# Fitting a nanobody to the ubiquitin-like modifier HUB1

This site on HUB1 from Saccharomycetales mixes exposed nonpolar side chains with aspartates and lysines. A binder must cover the greasy patches while leaving the neighboring charges either paired or in water. All structures and binding outcomes here are computed, not measured.

Target sequence: MIEVLVNDRLGKKIRVKCLEDDTVGDFKKVLSVQLGMQPSKIVLQKGGSVLKDHITLYDYEVHDNTNLELYYS

Starting nanobody: EVQLVESGGGVVQPGGSLRLSCAASGFTLSDYYLYWYRQAAGIERELIAAILLGGLTGYVDSVKGRFTISRDNSENTMYLQMNSLRAEDTGLYYCATHNISRRGDRETYWGQGTLVTVSS

The two are predicted to dock like this:
């Protein structure tokens, strides 16, 4: 189990408990209920690159205390 | 094999309450992400509540404060307590979970659903 840091453009920070083997799509479900919204309304980036739903957090090198950027769509 | 069976749906007046059950077999509830979804006629199935890692619960804004997701590990059953029901809560309610086979299989397992009708 890891914690991932999610930051939006407005300075909001949220910590999300997850597994490295989770897909980005499943991570979005976890994140979205913590935000109170549907997963389809959010987009995640790492280093300016949009993360694709079917790829795992591990394959994007997302580990404990990694930062991701949150955008709303 | 994972099986999920919902129950507890019915007809209720606005402002009323219902408790839905989701009986699980083939996995231990505490080890997985657990979800409730709902689907109204003509609308996409929507996520409404989850039990997350470490037992943390989360809700979409439309149900926050009215619905409570919980589990009873001794019964291997998840619940959705629905209070202050509104007409817009009418729909088919599904429980869902992730399969542990992540590397080649990203399937979400679904129950058959239980119908909730909020009408006067």
């Amino acid at each position: 189990m890891i914690e991932v840091l999610v930051n939006d453009r407005l300075g909001k920070k949220i910590r999300v408990k997850c597994l490295e083997d989770d897909t980005v799509g499943d991570f979005k479900k976890v994140l979205s209920v913590q935000l109170g919204m549907q997963p389809s309304k959010i987009v995640l980036q790492k280093g300016g690159s949009v993360l694709k739903d079917h790829i795992t957090l591990y394959d994007y090198e997302v580990h404990d205390n990694t930062n991701l950027e949150l955008y709303y769509s | 094999e994972v099986q999920l069976v919902e129950s507890g749906g019915g007809v209720v007046q606005p402002g009323g309450s219902l408790r839905l059950s989701c009986a699980a077999s083939g996995f231990t509830l505490s080890d997985y992400y657990l979800y409730w979804y709902r689907q109204a006629a003509g609308i996409e199935r929507e996520l409404i509540a989850a039990i997350l890692l470490g037992g943390l619960t989360g809700y979409v804004d439309s149900v926050k404060g009215r619905f409570t997701i919980s589990r009873d590990n001794s019964e291997n059953t998840m619940y959705l307590q629905m209070n202050s029901l509104r007409a817009e809560d009418t729909g088919l309610y599904y429980c869902a979970t992730h399969n542990i086979s992540r590397r080649g299989d990203r399937e979400t397992y679904w129950g058959q659903g239980t119908l909730v009708t909020v009408s006067s």

Numbering is sequential along each chain, with no antibody scheme. Initially, binder L47, A50 and L52 gather around V33 on a target helix, binder L53 lies against target M1 and K17 to L19, and CDR3 approaches target D21 and D26. Each variant is built on the best design so far, called the template, and compared with it.

## Variant 1

The predicted affinity class for Y to K at position 33, L to Y at 56 and R to Y at 103 is severely compromised. Binder K33 replaces a hydrogen bond to target D22 with a salt bridge, but position 56 leaves target Q34 and position 103 loses its salt bridge to target D21. No single change can be blamed.

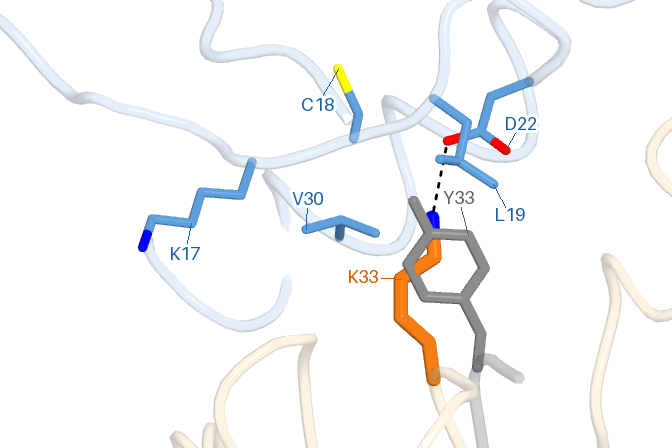
Y to K at position 33, with the old side chain gray, the new one orange, and target residues including D22 and V30 blue. Here and below, any dashes link polar atoms that lie close in one sampled model; the description keeps to bonds found in a majority of the models.

## Variant 2

Given G to V at position 58, R to I at 102 and T to Q at 108, predicted binding drops sharply. In the template, binder G58 grazes target V33, R102 rests against target D21, and T108 hydrogen-bonds to target K29. The variant cannot be placed reliably, so its contacts are unknown.

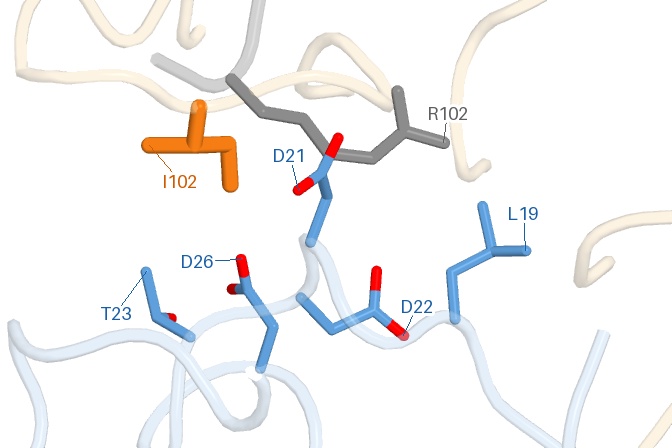
R to I at position 102, with target D21, D22 and T23.

## Variant 3

Following Y to A at position 59, the target is predicted to be bound about as well as by the template. Either residue only brushes target V33 and G36, suggesting that the ring contributes little. The change is not kept.

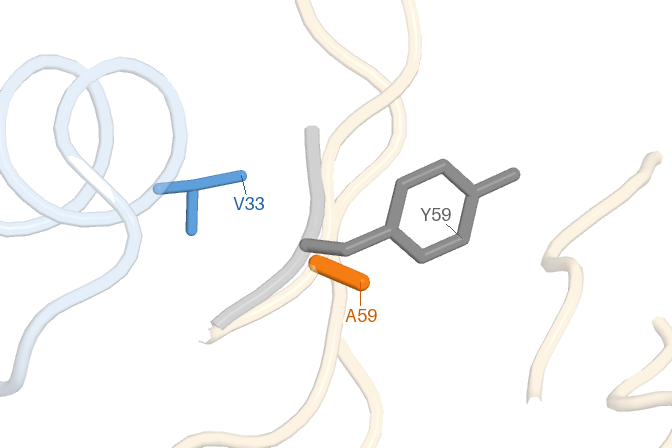
Y to A at position 59, with target V33.

## Variant 4

With Y to R at position 33, G to N at 58 and E to I at 107, the binder is expected to bind far less tightly. The changes remove the tyrosine that meets target D22 and V30 and add bulk near target V33. Either could matter, but no dependable model of the complex emerges.

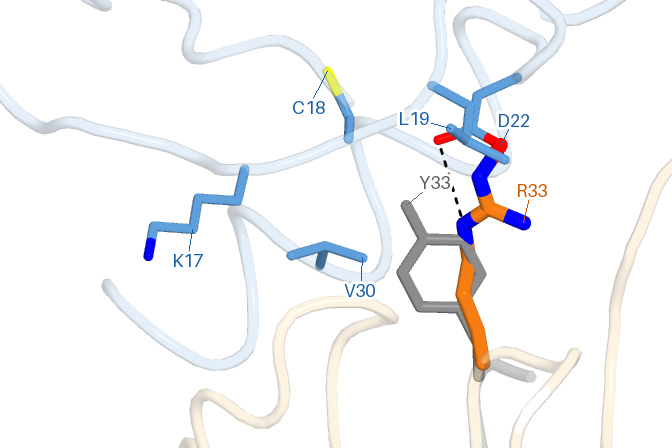
Y to R at position 33, with target D22 and V30.

## Variant 5

For A to V at position 50 and L to Y at 56, the computed call is that binding is far down. Binder V50 still meets target V33, but Y56 only skims target Q34. The binder shifts, and its Y33, L52 and L53 lose target V30, V33 and M1, respectively. The added bulk may disturb its seating on the helix.

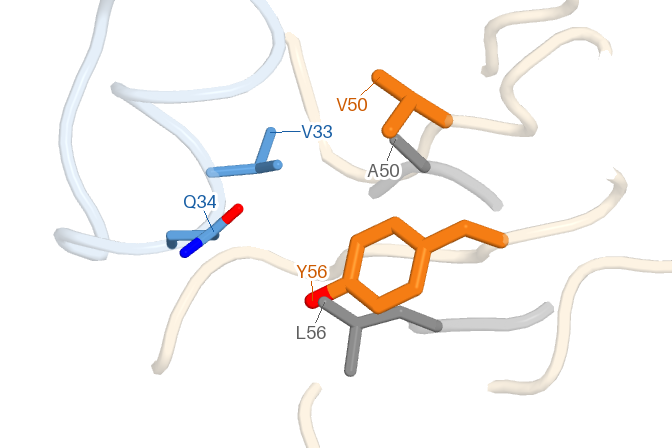
L to Y at position 56 and A to V at 50, with target V33 and Q34.

## Variant 6

The predicted affinity class for E to T at position 107 is improved. Neither residue touches the target consistently, so the contacts do not explain the gain. Removing a negative charge from a loop facing an acidic patch may help. T107 enters the template.

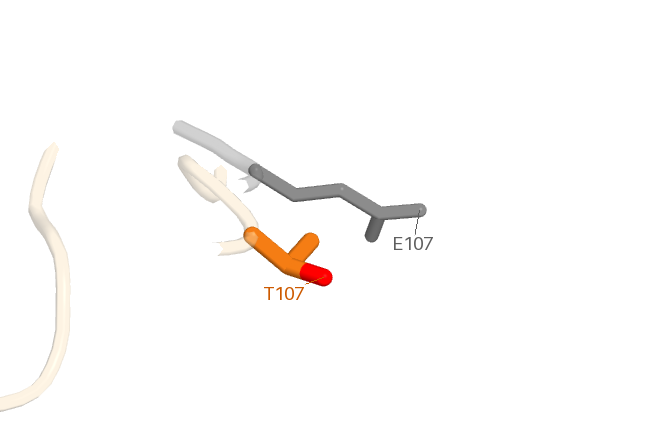
E to T at position 107, with no target residue close enough to draw.

## Variant 7

Given Y to H at position 33 and G to Y at 58, modelled binding drops steeply. Binder Y58 lies against target V33, G36 and M37 and hydrogen-bonds to target Q38. However, binder H33 lacks the bond to target D22, the binder moves, and its L52 leaves target V30 and Q34. The new contacts apparently cannot replace the old.

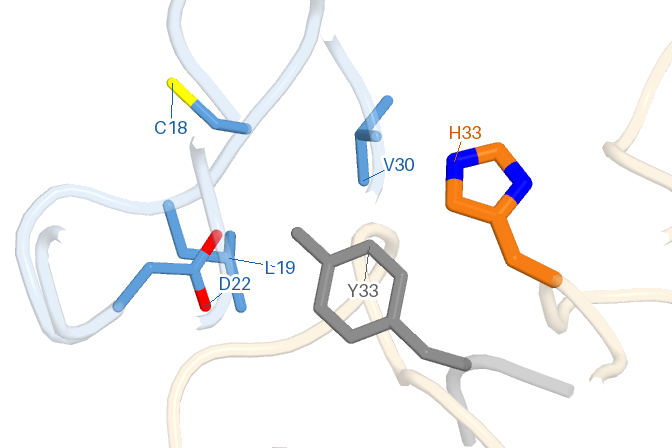
Y to H at position 33, with target D22 and V30.

## Variant 8

Following Y to N at position 33, the target is predicted to be bound far more weakly than by the template. Asparagine loses target D22 and scarcely reaches V30, while binder L53 comes away from target K17, C18 and L19. This isolated change suggests that the tyrosine also supports neighboring packing.

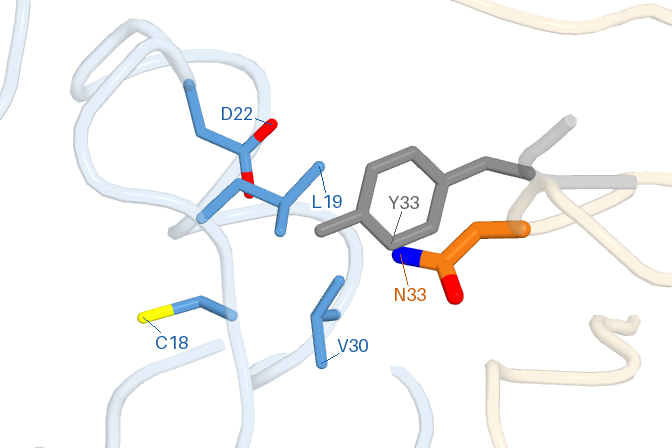
Y to N at position 33, with target C18, L19, D22 and V30.

## Variant 9

With G to I at position 58, Y to R at 59 and R to K at 102, the binder is expected to bind much less tightly. All three template residues touch the target only lightly, and the variant has no trustworthy placement. Crowding at binder position 58 is plausible but unproven.

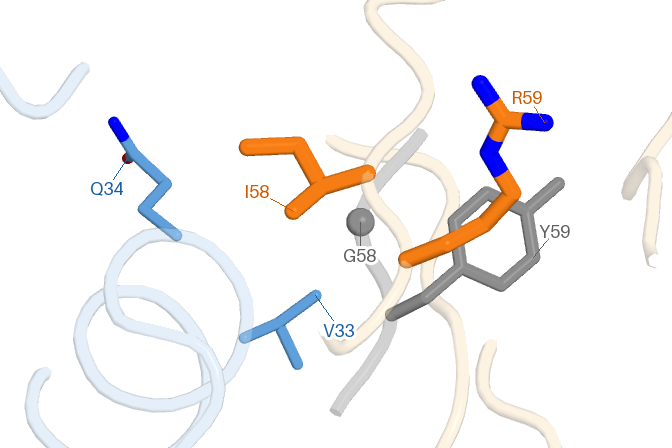
G to I at position 58 and Y to R at 59, with target V33 and Q34.

## Variant 10

For G to D at position 54, the prediction is that binding is down. Binder D54 gains a salt bridge to target K17, but binder L53 loses that same lysine and binder R106 leaves target T23. The short aspartate may pair its charge only at the expense of nearby packing.

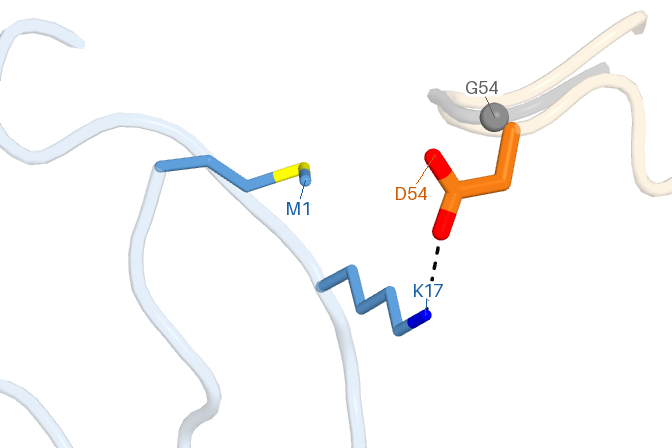
G to D at position 54, with target M1 and K17.

## Variant 11

The predicted affinity class for Y to K at position 33, now alone, is compromised. Lysine forms a salt bridge with target D22 and still touches V30. Despite gains elsewhere, binder L53 loses target K17 and binder H98 no longer rests on target D26. A flexible chain may brace this region less well than a ring.

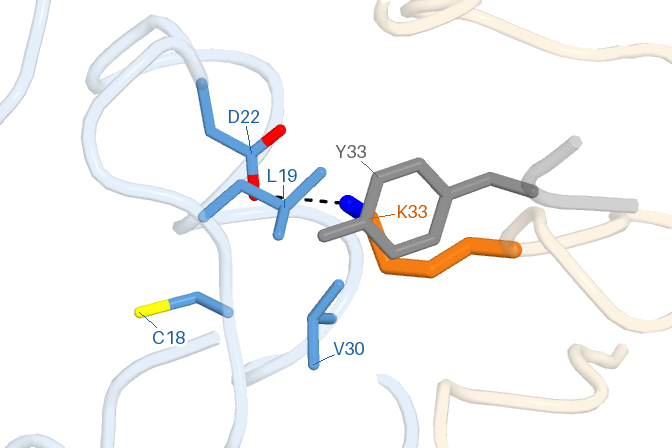
Y to K at position 33, with target D22 and V30.

## Variant 12

Given H to Y at position 98, computed binding drops. Histidine both touches target D26 and hydrogen-bonds to it, whereas tyrosine only touches it. The larger ring may fit poorly here, offering nothing in return for the lost bond.

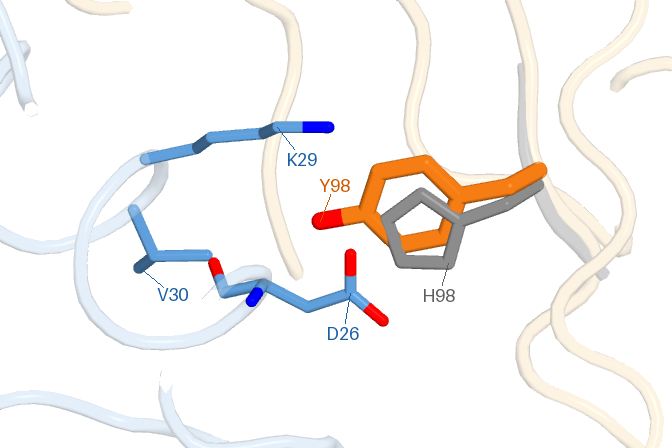
H to Y at position 98, with target D26, K29 and V30.

## Variant 13

Following I to W at position 100, R to H at 103 and R to Y at 106, the target is expected to be bound less well than by the template. Binder W100 retains target L19 and Y106 retains target T23, but both arginines' contacts with target D21 disappear, including a hydrogen bond to its backbone. Losing positive charge beside this acidic loop may contribute.

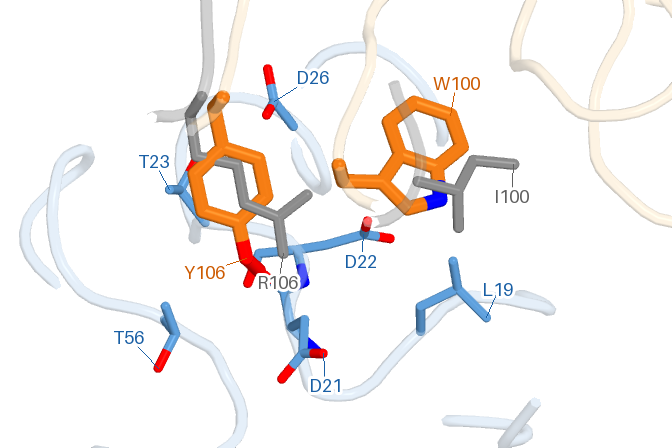
R to Y at position 106 and I to W at 100, with target L19, D21 and T23.

## Variant 14

With G to E at position 54, H to L at 98 and T to S at 108, the binder is expected to bind more tightly. Binder E54 forms a salt bridge with target K17 and rests against target M1. Unlike aspartate, it leaves binder L53 on that lysine, perhaps because of its longer reach.

Binder L98 touches target D26 without a hydrogen bond, S108 gives up a glancing contact with target K29, and R106 gains a salt bridge to target D22. All three changes enter the template, their separate effects unresolved.

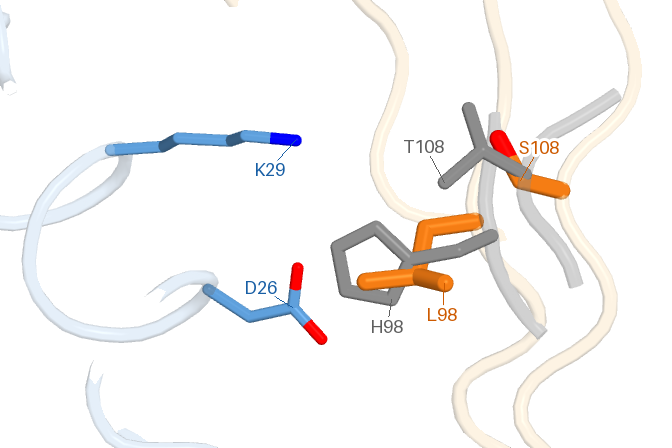
H to L at position 98 and T to S at 108, with target D26 and K29.

## Variant 15

For T to I at position 57 and N to S at 99, the computed call is that binding is up. Neither position has a lasting target contact before or after. Binder R103 gains a backbone hydrogen bond with target D21, while binder R106 loses packing against target D22. The benefit may come indirectly through loop shape, and both changes are kept.

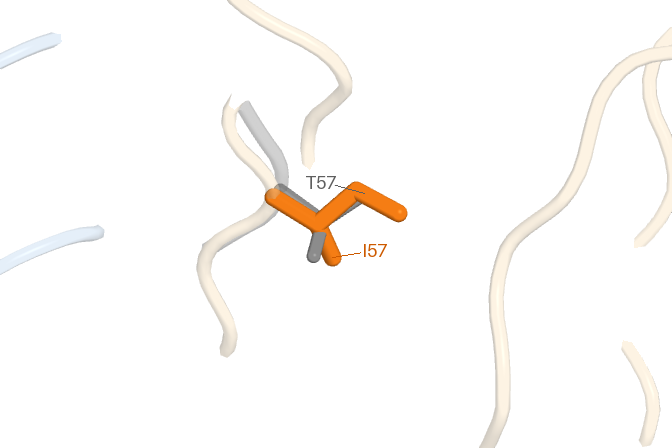
T to I at position 57, with no target residue close enough to draw.

## Variant 16

The predicted affinity class for E to L at position 54 and G to F at 58 is severely compromised. Leucine cannot form the salt bridge to target K17, and phenylalanine adds a ring near target V33. The complex is too uncertain to show which matters more, and the template stands.

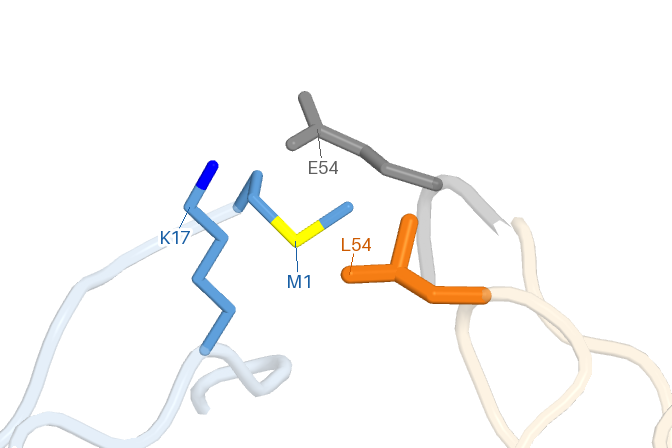
E to L at position 54, with target M1 and K17.

## The resulting design

Variant 15 is the best overall, with predicted binding far better than at the start. It carries the new residues E54, I57, L98, S99, T107 and S108.

Final sequence: EVQLVESGGGVVQPGGSLRLSCAASGFTLSDYYLYWYRQAAGIERELIAAILLEGLIGYVDSVKGRFTISRDNSENTMYLQMNSLRAEDTGLYYCATLSISRRGDRTSYWGQGTLVTVSS

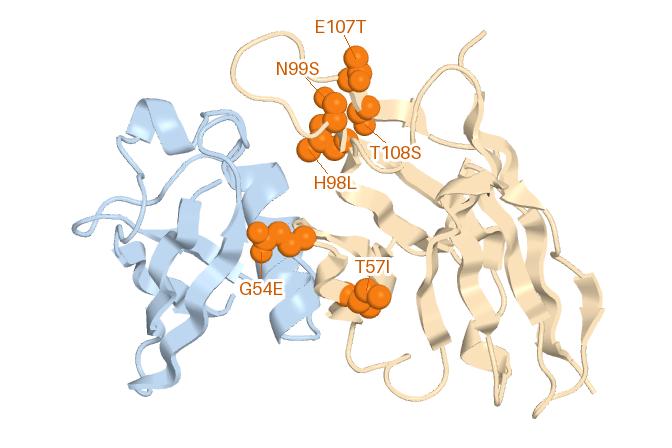
The final complex, with the target pale blue, the binder pale orange and side chains that differ from the start as orange spheres.

## What HUB1 wants from a binder

The predictions favor a nonpolar center, with binder L47, A50 and L52 around target V33, and binder L53 and I100 against target L19. Binder Y35 and L56 cover target K29 and Q34, respectively, while the backbones of binder Y59 and D61 bond to those of target V33 and G36. At binder position 33, tyrosine is preferred, combining a ring against target V30 with a hydrogen bond to target D22.

Around this center, the favored design uses long, complementary charged side chains: glutamate at 54 for target K17, and arginines at 103 and 106 beside target D21 and D22. It accommodates leucine at 98 and does better with threonine than glutamate at 107.

The predictions argue against aspartate at binder position 54, tyrosine at 98, and enlarging 50 and 56 together. They also favor keeping G58, since every variant replacing it fares far worse, although always alongside other changes. Above all, they disfavor gaining a salt bridge at the cost of established packing.